# Editing a nanobody against a Gemmobacter HPt domain-containing protein

Target, an HPt domain-containing protein from Gemmobacter: MFGWFRIEGFLMDLLDTSVIDDVRDALGDDAYLGFVRRMLSEMRGLGPVLTGLQGDPEALAQAAHRAAGSAVSVGASGLHGRLKAIEDSARAGGDCSALVGGLDAEIDATEAAIGALLA

Starting nanobody, numbered sequentially along its chain: QVQLVESGGGLVQAGGSLRLSCAASGSISSILVIGWYRQAPGKERELVAAILMASGSTYYADSVKGRFTISRDNAKNTVYLQMNSLKPEDTAVYYCAAVVFGSRNLYWGQGTQVTVSS

In silico complex, binder last:
């Protein structure tokens, strides 16, 4: 029982479909997918970069901030929220290693969710 | 609640260049995407280039890749379309349009004419 609701809720936690629908309607699927591929490509290199910046909280926060902007622009709301949490934790002097460590799994889930939405 | 004003159109000979401007005003922090579209007489409006406002990522239609460049100046709230190596088939009315968060409709400018003569 809970599996079905968790799968649908998990997809809604990953994506802002209102943003996705608005951008797809305006630009067409080819342009939207082009932006998604670029966002995912940038994100897949990000985990090691953020790990390497853990001694420089301001640089870490700025990198997370820029990446959060890319995610929100294509409706990747789950990635946006994680990256925003990394930014906020870095500026507060907190340990964001668990958030950074979960980044690749969320990138993979986001790619799969967008693929399923567009299929 | 967003207004877009295009400028920079005109008459140019083939091989020439023009730079179009799209000045945005109003609730500009809510703009997700600005796109340039064009419509030639008797043809459907087509997307030419687009830029994501948060990341600066760009998209180009195949017919303009390598010749057109979309860019932005955030201090002036303006998006540009630099058009190089212009061809007669680029002749059209050019429109900028904005995708705004929470809105189901595009916001369109009034258009600017580009005419490329041989």
């Amino acid at each position: 029982m809970f599996g079905w609701f968790r799968i649908e809720g998990f997809l809604m936690d990953l994506l802002d479909t209102s943003v996705i629908d608005d951008v797809r309607d305006a630009l067409g699927d080819d342009a939207y997918l082009g932006f998604v591929r670029r966002m995912l490509s940038e994100m897949r290199g990000l985990g090691p970069v953020l790990t390497g910046l853990q001694g420089d909280p301001e640089a870490l926060a700025q990198a997370a901030h820029r990446a959060a902007g890319s995610a929100v622009s294509v409706g990747a709301s789950g990635l946006h929220g994680r990256l925003k949490a990394i930014e906020d934790s870095a500026r507060a002097g907190g340990d964001c290693s668990a958030l950074v460590g979960g980044l690749d799994a969320e990138i993979d889930a986001t790619e799969a969710a967008i693929g399923a939405l567009l299929a | 609640q967003v207004q877009l004003v295009e400028s920079g159109g005109g008459l140019v000979q083939a091989g020439g260049s023009l730079r179009l401007s799209c000045a945005a005003s109003g609730s500009i922090s809510s703009i997700l995407v600005i796109g340039w579209y064009r419509q030639a007489p008797g043809k459907e409006r087509e997307l030419v280039a687009a830029i994501l406002m948060a990341s600066g990522s760009t998209y180009y239609a195949d017919s303009v890749k390598g010749r057109f460049t979309i860019s932005r100046d955030n201090a002036k709230n303006t998006v540009y379309l630099q058009m190089n190596s212009l061809k007669p088939e680029d002749t059209a009315v050019y429109y900028c349009a904005a995708v705004v968060f929470g809105s189901r409709n595009l916001y369109w400018g009034q258009g600017t004419q580009v005419t490329v003569s041989s």

All structures and binding outcomes here are computed predictions, not measurements.

## CDR3 beside the target's Asp22 and Ala26

Trial 1. The binder's Arg104 forms a salt bridge with the target's Asp22. True or false: relative to the starting sequence, our initial working design, R104Y would favor binding?

Prediction: False; it strongly disfavors binding. No reliable pose emerges, probably in part because tyrosine has no positive charge to pair with the aspartate. The edit is dropped.

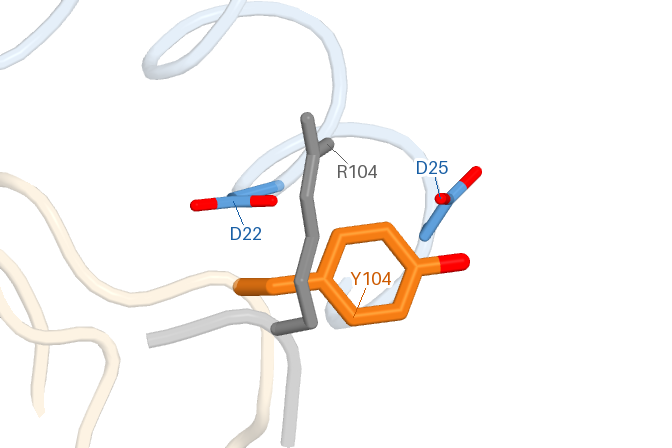
R104Y near the target's Asp22 and Asp25, with the old side chain gray, the new one orange and target residues blue. In every panel, a dashed line is a polar contact in that particular model; only those that persist from model to model count as bonds in the text.

Trial 2. The binder's Leu106 rests against the target's Ala26. Does L106P sacrifice binding strength?

Prediction: No, strength improves greatly, and L106P enters the working design. Proline only grazes Ala26, so contacts do not explain the gain. Its ring restricts the backbone and may hold CDR3 in a suitable shape.

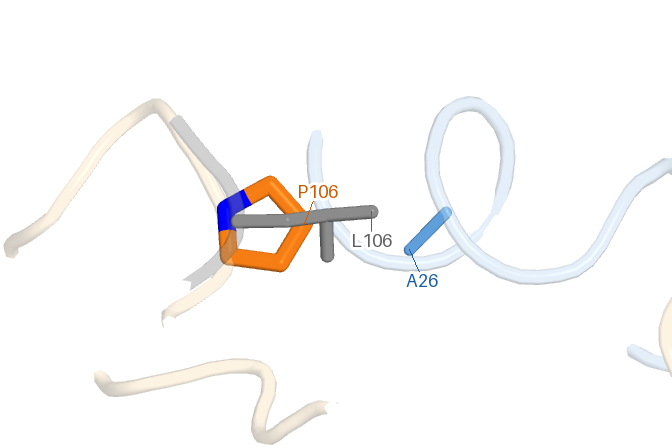
L106P beside the target's Ala26.

## Contacts across the three loops

Trial 3. In CDR2, Tyr59 lies against the target's Ala31 and Phe35. Imagine a binder differing from the working design only by Y59N. How would its affinity compare?

Prediction: Lower affinity, so Tyr59 stays. Asparagine reaches the same two residues, but its polar amide is probably a poorer partner for their nonpolar side chains.

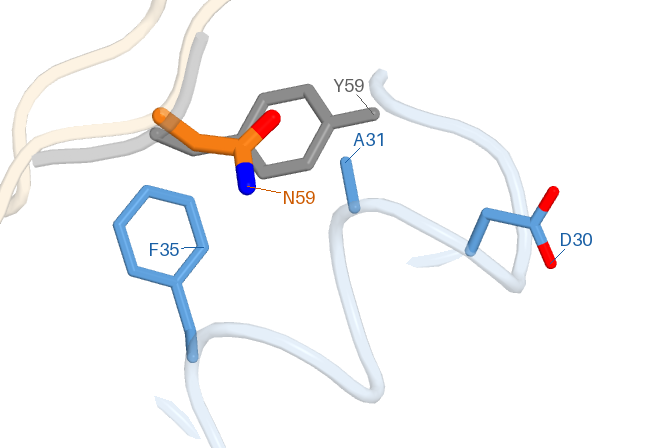
Y59N with the target's Asp30, Ala31 and Phe35.

Trial 4. In the working design, Leu32 of CDR1 just brushes the target's Val19 and Ser73. Could L32F give the binder a tighter hold?

Prediction: No, a much looser hold, and the edit is set aside. Phenylalanine does settle against Val19, so the contacts offer no clear explanation. The rigid ring may be awkward for the loop to accommodate.

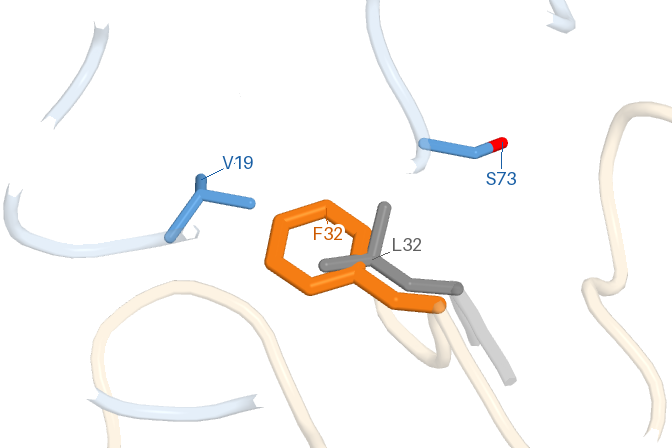
L32F with the target's Val19 and Ser73.

Trial 5. Ser103 in CDR3 makes only glancing contact with the target's Asp22. Does S103Y render the binder less effective?

Prediction: No, it is about equally effective. Tyrosine is just as marginal to Asp22, suggesting that this side chain contributes little to the interface. The working design keeps serine.

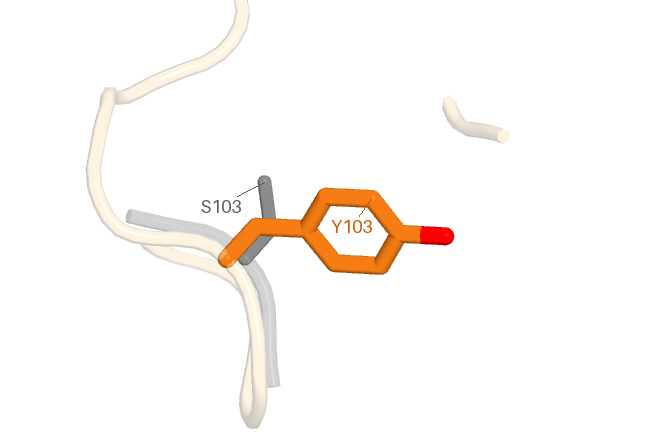
S103Y, with no target residue close enough to be drawn.

Trial 6. The backbone of the binder's Thr58 hydrogen-bonds to the target's Arg38. Is the binder worse after T58A?

Prediction: No, it binds about the same. Alanine makes the same bond, which needs only main-chain atoms, and that likely explains the tolerance. The edit is not carried forward.

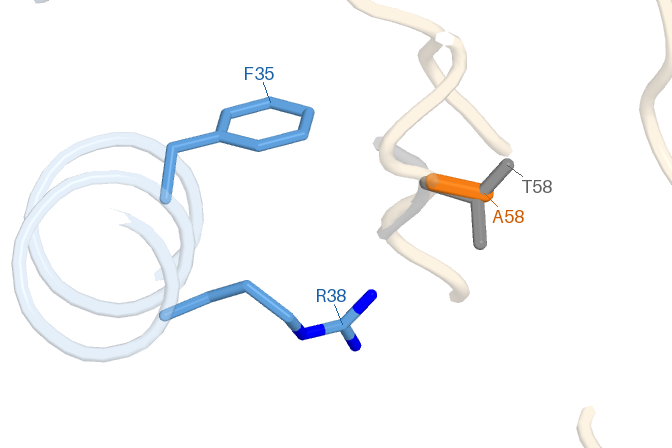
T58A near the target's Phe35 and Arg38.

## The surface around the target's Phe35

Trial 7. The binder's Ser57 touches the target's Phe35 and hydrogen-bonds to its Arg38, while the binder's Tyr59 covers the target's Ala31 and Phe35. True or false: S57E with Y59N would favor binding?

Prediction: False; the pair strongly disfavors binding and is discarded. The complex cannot be modelled with confidence. Y59N alone does less harm, so glutamate seems to add to the loss, perhaps by placing a longer, charged side chain against Phe35.

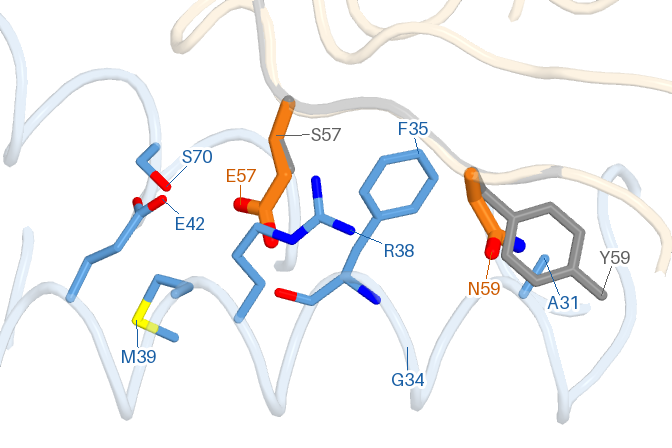
S57E and Y59N laid onto the earlier design's pose, near the target's Ala31, Phe35, Arg38 and Glu42.

Trial 8. Ala50 in CDR2 sits against the target's Phe35. Does A50R sacrifice binding strength?

Prediction: Yes, a great deal, and alanine stays. The variant has no dependable pose. A space that suits a methyl group probably cannot take arginine's length and charge.

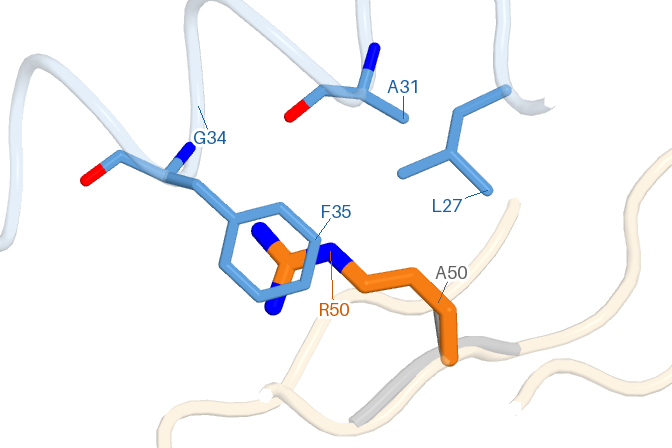
A50R laid onto the earlier design's pose, with the target's Leu27, Ala31, Gly34 and Phe35.

Trial 9. The binder's Val33 contacts the target's Val23 and Leu27, and its Tyr59 contacts the target's Ala31 and Phe35. Imagine a version differing only by V33I and Y59V. How would its affinity compare?

Prediction: Higher affinity, and both edits join the working design. Each position keeps its partners, while Ile33 adds the target's Phe35 and Val59 adds the target's Gly34. Elsewhere, the binder's Leu32 closes on the target's Ser73. The binder's Ser55 and Val99 ease away from the target's Ser70 and Asp22, respectively, and its Ser57 loses the hydrogen bond to the target's Arg38. A closer nonpolar fit may outweigh those losses, though this trial cannot divide the credit.

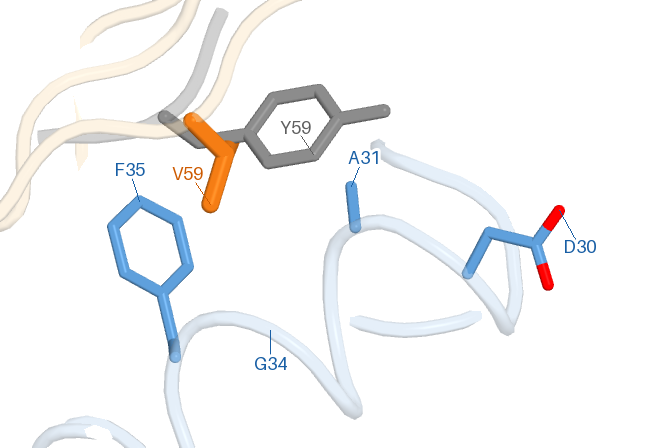
Y59V with the target's Asp30, Ala31, Gly34 and Phe35.

Trial 10. Leu52 in CDR2 leans on the target's Phe35 and Ser73. Could L52D give the binder a tighter hold?

Prediction: No, the hold stays similar, and leucine remains. Aspartate still meets Phe35 and forms a hydrogen bond with Ser73, which may offset the cost of bringing a charge beside the ring.

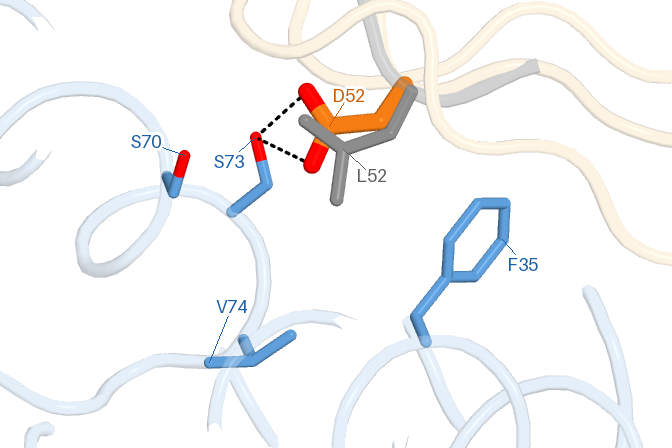
L52D with the target's Phe35, Ser70, Ser73 and Val74.

## Side chains facing the target's helices

Trial 11. Val99 in CDR3 lightly touches the target's Val23, Ala26 and Leu27. Does V99T render the binder less effective?

Prediction: Yes, far less effective, so valine is kept. No convincing pose is found. Threonine has nearly the same shape, which suggests that its hydroxyl is unwelcome in these nonpolar surroundings.

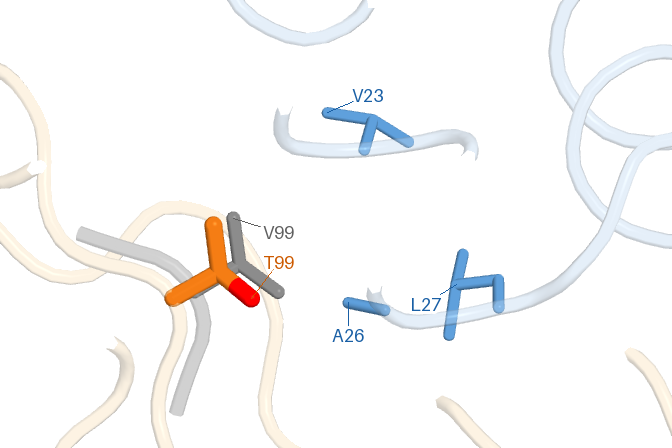
V99T near the target's Val23, Ala26 and Leu27.

Trial 12. The binder's Leu52 spans the target's Phe35 and Ser73. Is the binder worse after L52G?

Prediction: Yes, it binds much worse, and the edit is dropped. Its placement on the target becomes uncertain. Unlike leucine or aspartate, glycine has no side chain to fill this space, and it may also loosen CDR2.

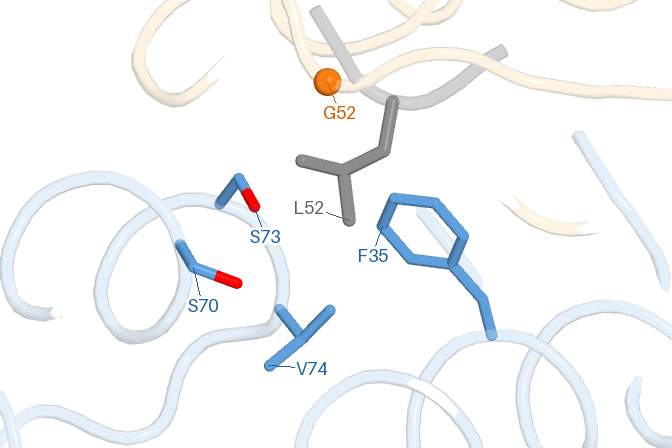
L52G with the target's Phe35, Ser70, Ser73 and Val74.

Trial 13. The binder's Ser55 skims the target's Glu42 and Ser70, and its Ser57 rests on the target's Phe35. True or false: S55H with S57T would favor binding?

Prediction: False; together they strongly disfavor binding, and both serines stay. No trustworthy pose results. Both replacements are larger and could crowd CDR2, but either might be responsible.

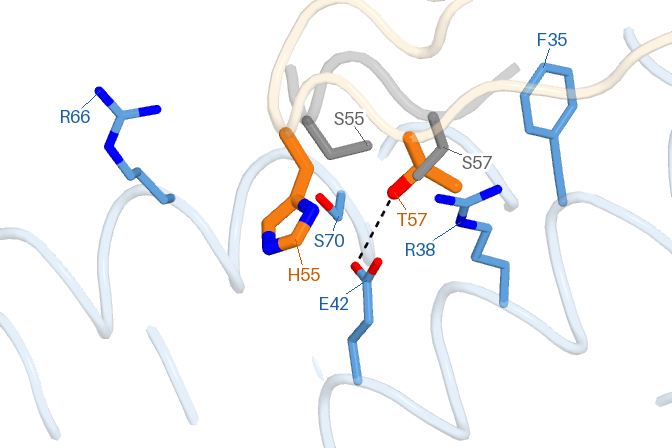
S55H and S57T near the target's Phe35, Arg38, Glu42, Arg66 and Ser70.

Trial 14. The binder's Ile33 nestles against the target's Val23, Leu27 and Phe35. Does reverting it with I33V sacrifice binding strength?

Prediction: Yes, severely, so isoleucine remains. The pose becomes unreliable, although valine served here earlier, alongside Tyr59. With the smaller Val59 in place, the binder may depend on isoleucine's extra reach toward Phe35.

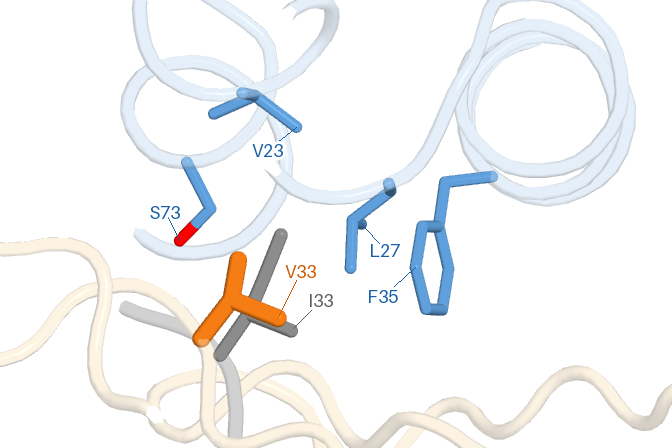
I33V with the target's Val23, Leu27, Phe35 and Ser73.

## Around the target's Ser73 and its aspartates

Trial 15. The binder's Leu32 now sits on the target's Ser73, and its Arg104 forms salt bridges with the target's Asp22 and Asp25. Imagine a version differing only by L32F and R104K. How would its affinity compare?

Prediction: Much lower affinity, with no credible pose, and neither edit is kept. L32F alone was very costly in an earlier design and could account for this. Lysine preserves the charge, but its own effect cannot be separated out.

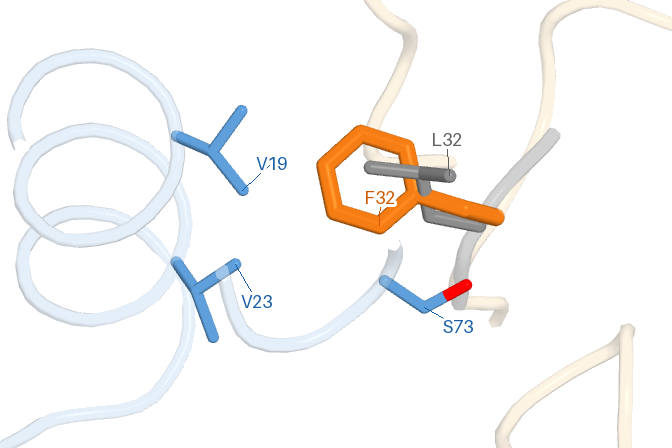
L32F with the target's Val19, Val23 and Ser73.

Trial 16. The binder's Leu52 lies between the target's Phe35 and Ser73. Could L52M give a tighter hold?

Prediction: Yes, a tighter hold, and L52M enters the working design. Methionine retains both contacts and adds the target's Ser70. Its longer, flexible side chain probably follows this surface better than branched leucine.

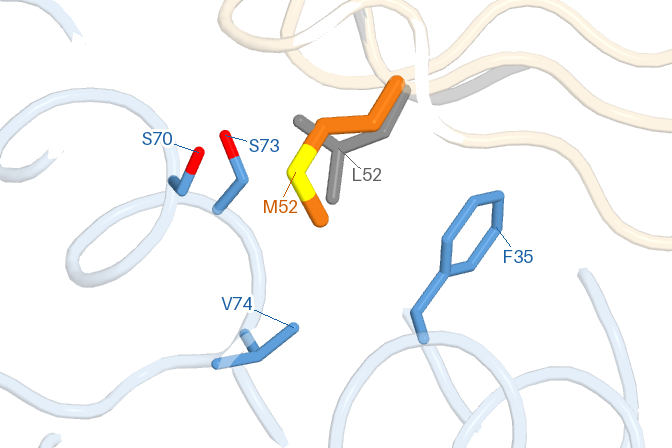
L52M with the target's Phe35, Ser70, Ser73 and Val74.

Trial 17. The binder's Arg104 pairs with the target's Asp22 and Asp25. Does R104F render the binder less effective?

Prediction: Yes, less effective, so arginine stays. Phenylalanine makes neither salt bridge and scarcely reaches Asp22. As with tyrosine, a neutral ring seems a poor match for this acidic patch.

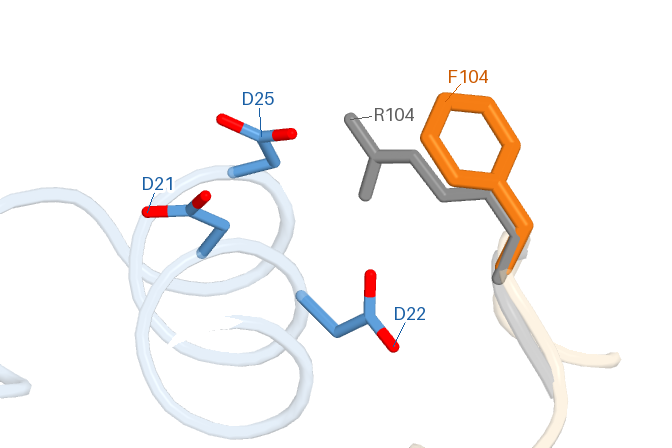
R104F near the target's Asp21, Asp22 and Asp25.

Trial 18. The binder's Ile33 contacts the target's Val23, Leu27 and Phe35, while its Ser55 grazes the target's Glu42 and Ser70. Is the binder worse after I33W with S55W?

Prediction: Yes, it binds far worse, and both edits are discarded. The variant cannot be placed reliably. Tryptophan may be too bulky at either site, but neither edit is tested alone.

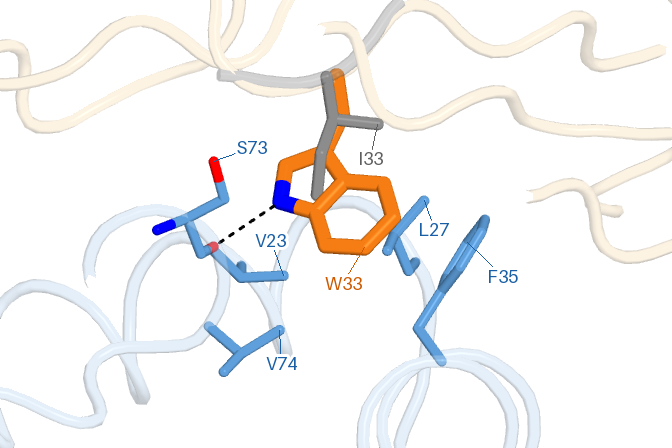
I33W with the target's Val23, Leu27, Phe35, Ser73 and Val74.

## What this target wants from a binder

The best design carries V33I, L52M, Y59V and L106P. Its interface is modelled with confidence, and it is predicted to bind far better than the starting nanobody.

Its sequence: QVQLVESGGGLVQAGGSLRLSCAASGSISSILIIGWYRQAPGKERELVAAIMMASGSTVYADSVKGRFTISRDNAKNTVYLQMNSLKPEDTAVYYCAAVVFGSRNPYWGQGTQVTVSS

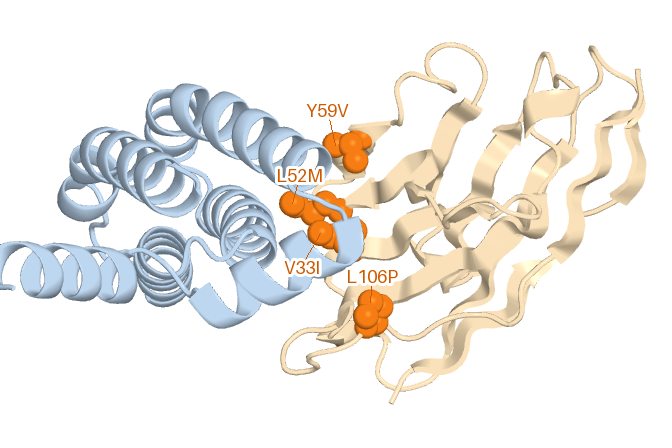
The final complex, target pale blue and binder pale orange, with side chains that differ from the start as orange spheres.

The predictions favor a close, mostly nonpolar fit around the target's Phe35, made by the binder's Ile33, Ala50, Met52, Ser57 and Val59. Binder position 33 does best as isoleucine when 59 is valine. Position 52 seems to need a side chain that spans the target's Phe35 and Ser73: aspartate is tolerated, but methionine is preferred.

In CDR3, the predictions favor Arg104 opposite the target's Asp22 and Asp25, nonpolar valine at 99, and proline at 106, possibly for loop shape. The binder's Tyr37, Leu47, Ala54 and Phe101 also make contacts but are untested, while positions 58 and 103 tolerate the edits tried.

The predictions argue against aromatic rings at binder position 104, phenylalanine at 32, arginine at 50, glycine at 52, asparagine at 59 and threonine at 99. Enlarging Ser55 or Ser57 also looks risky, though that evidence comes only from combined edits.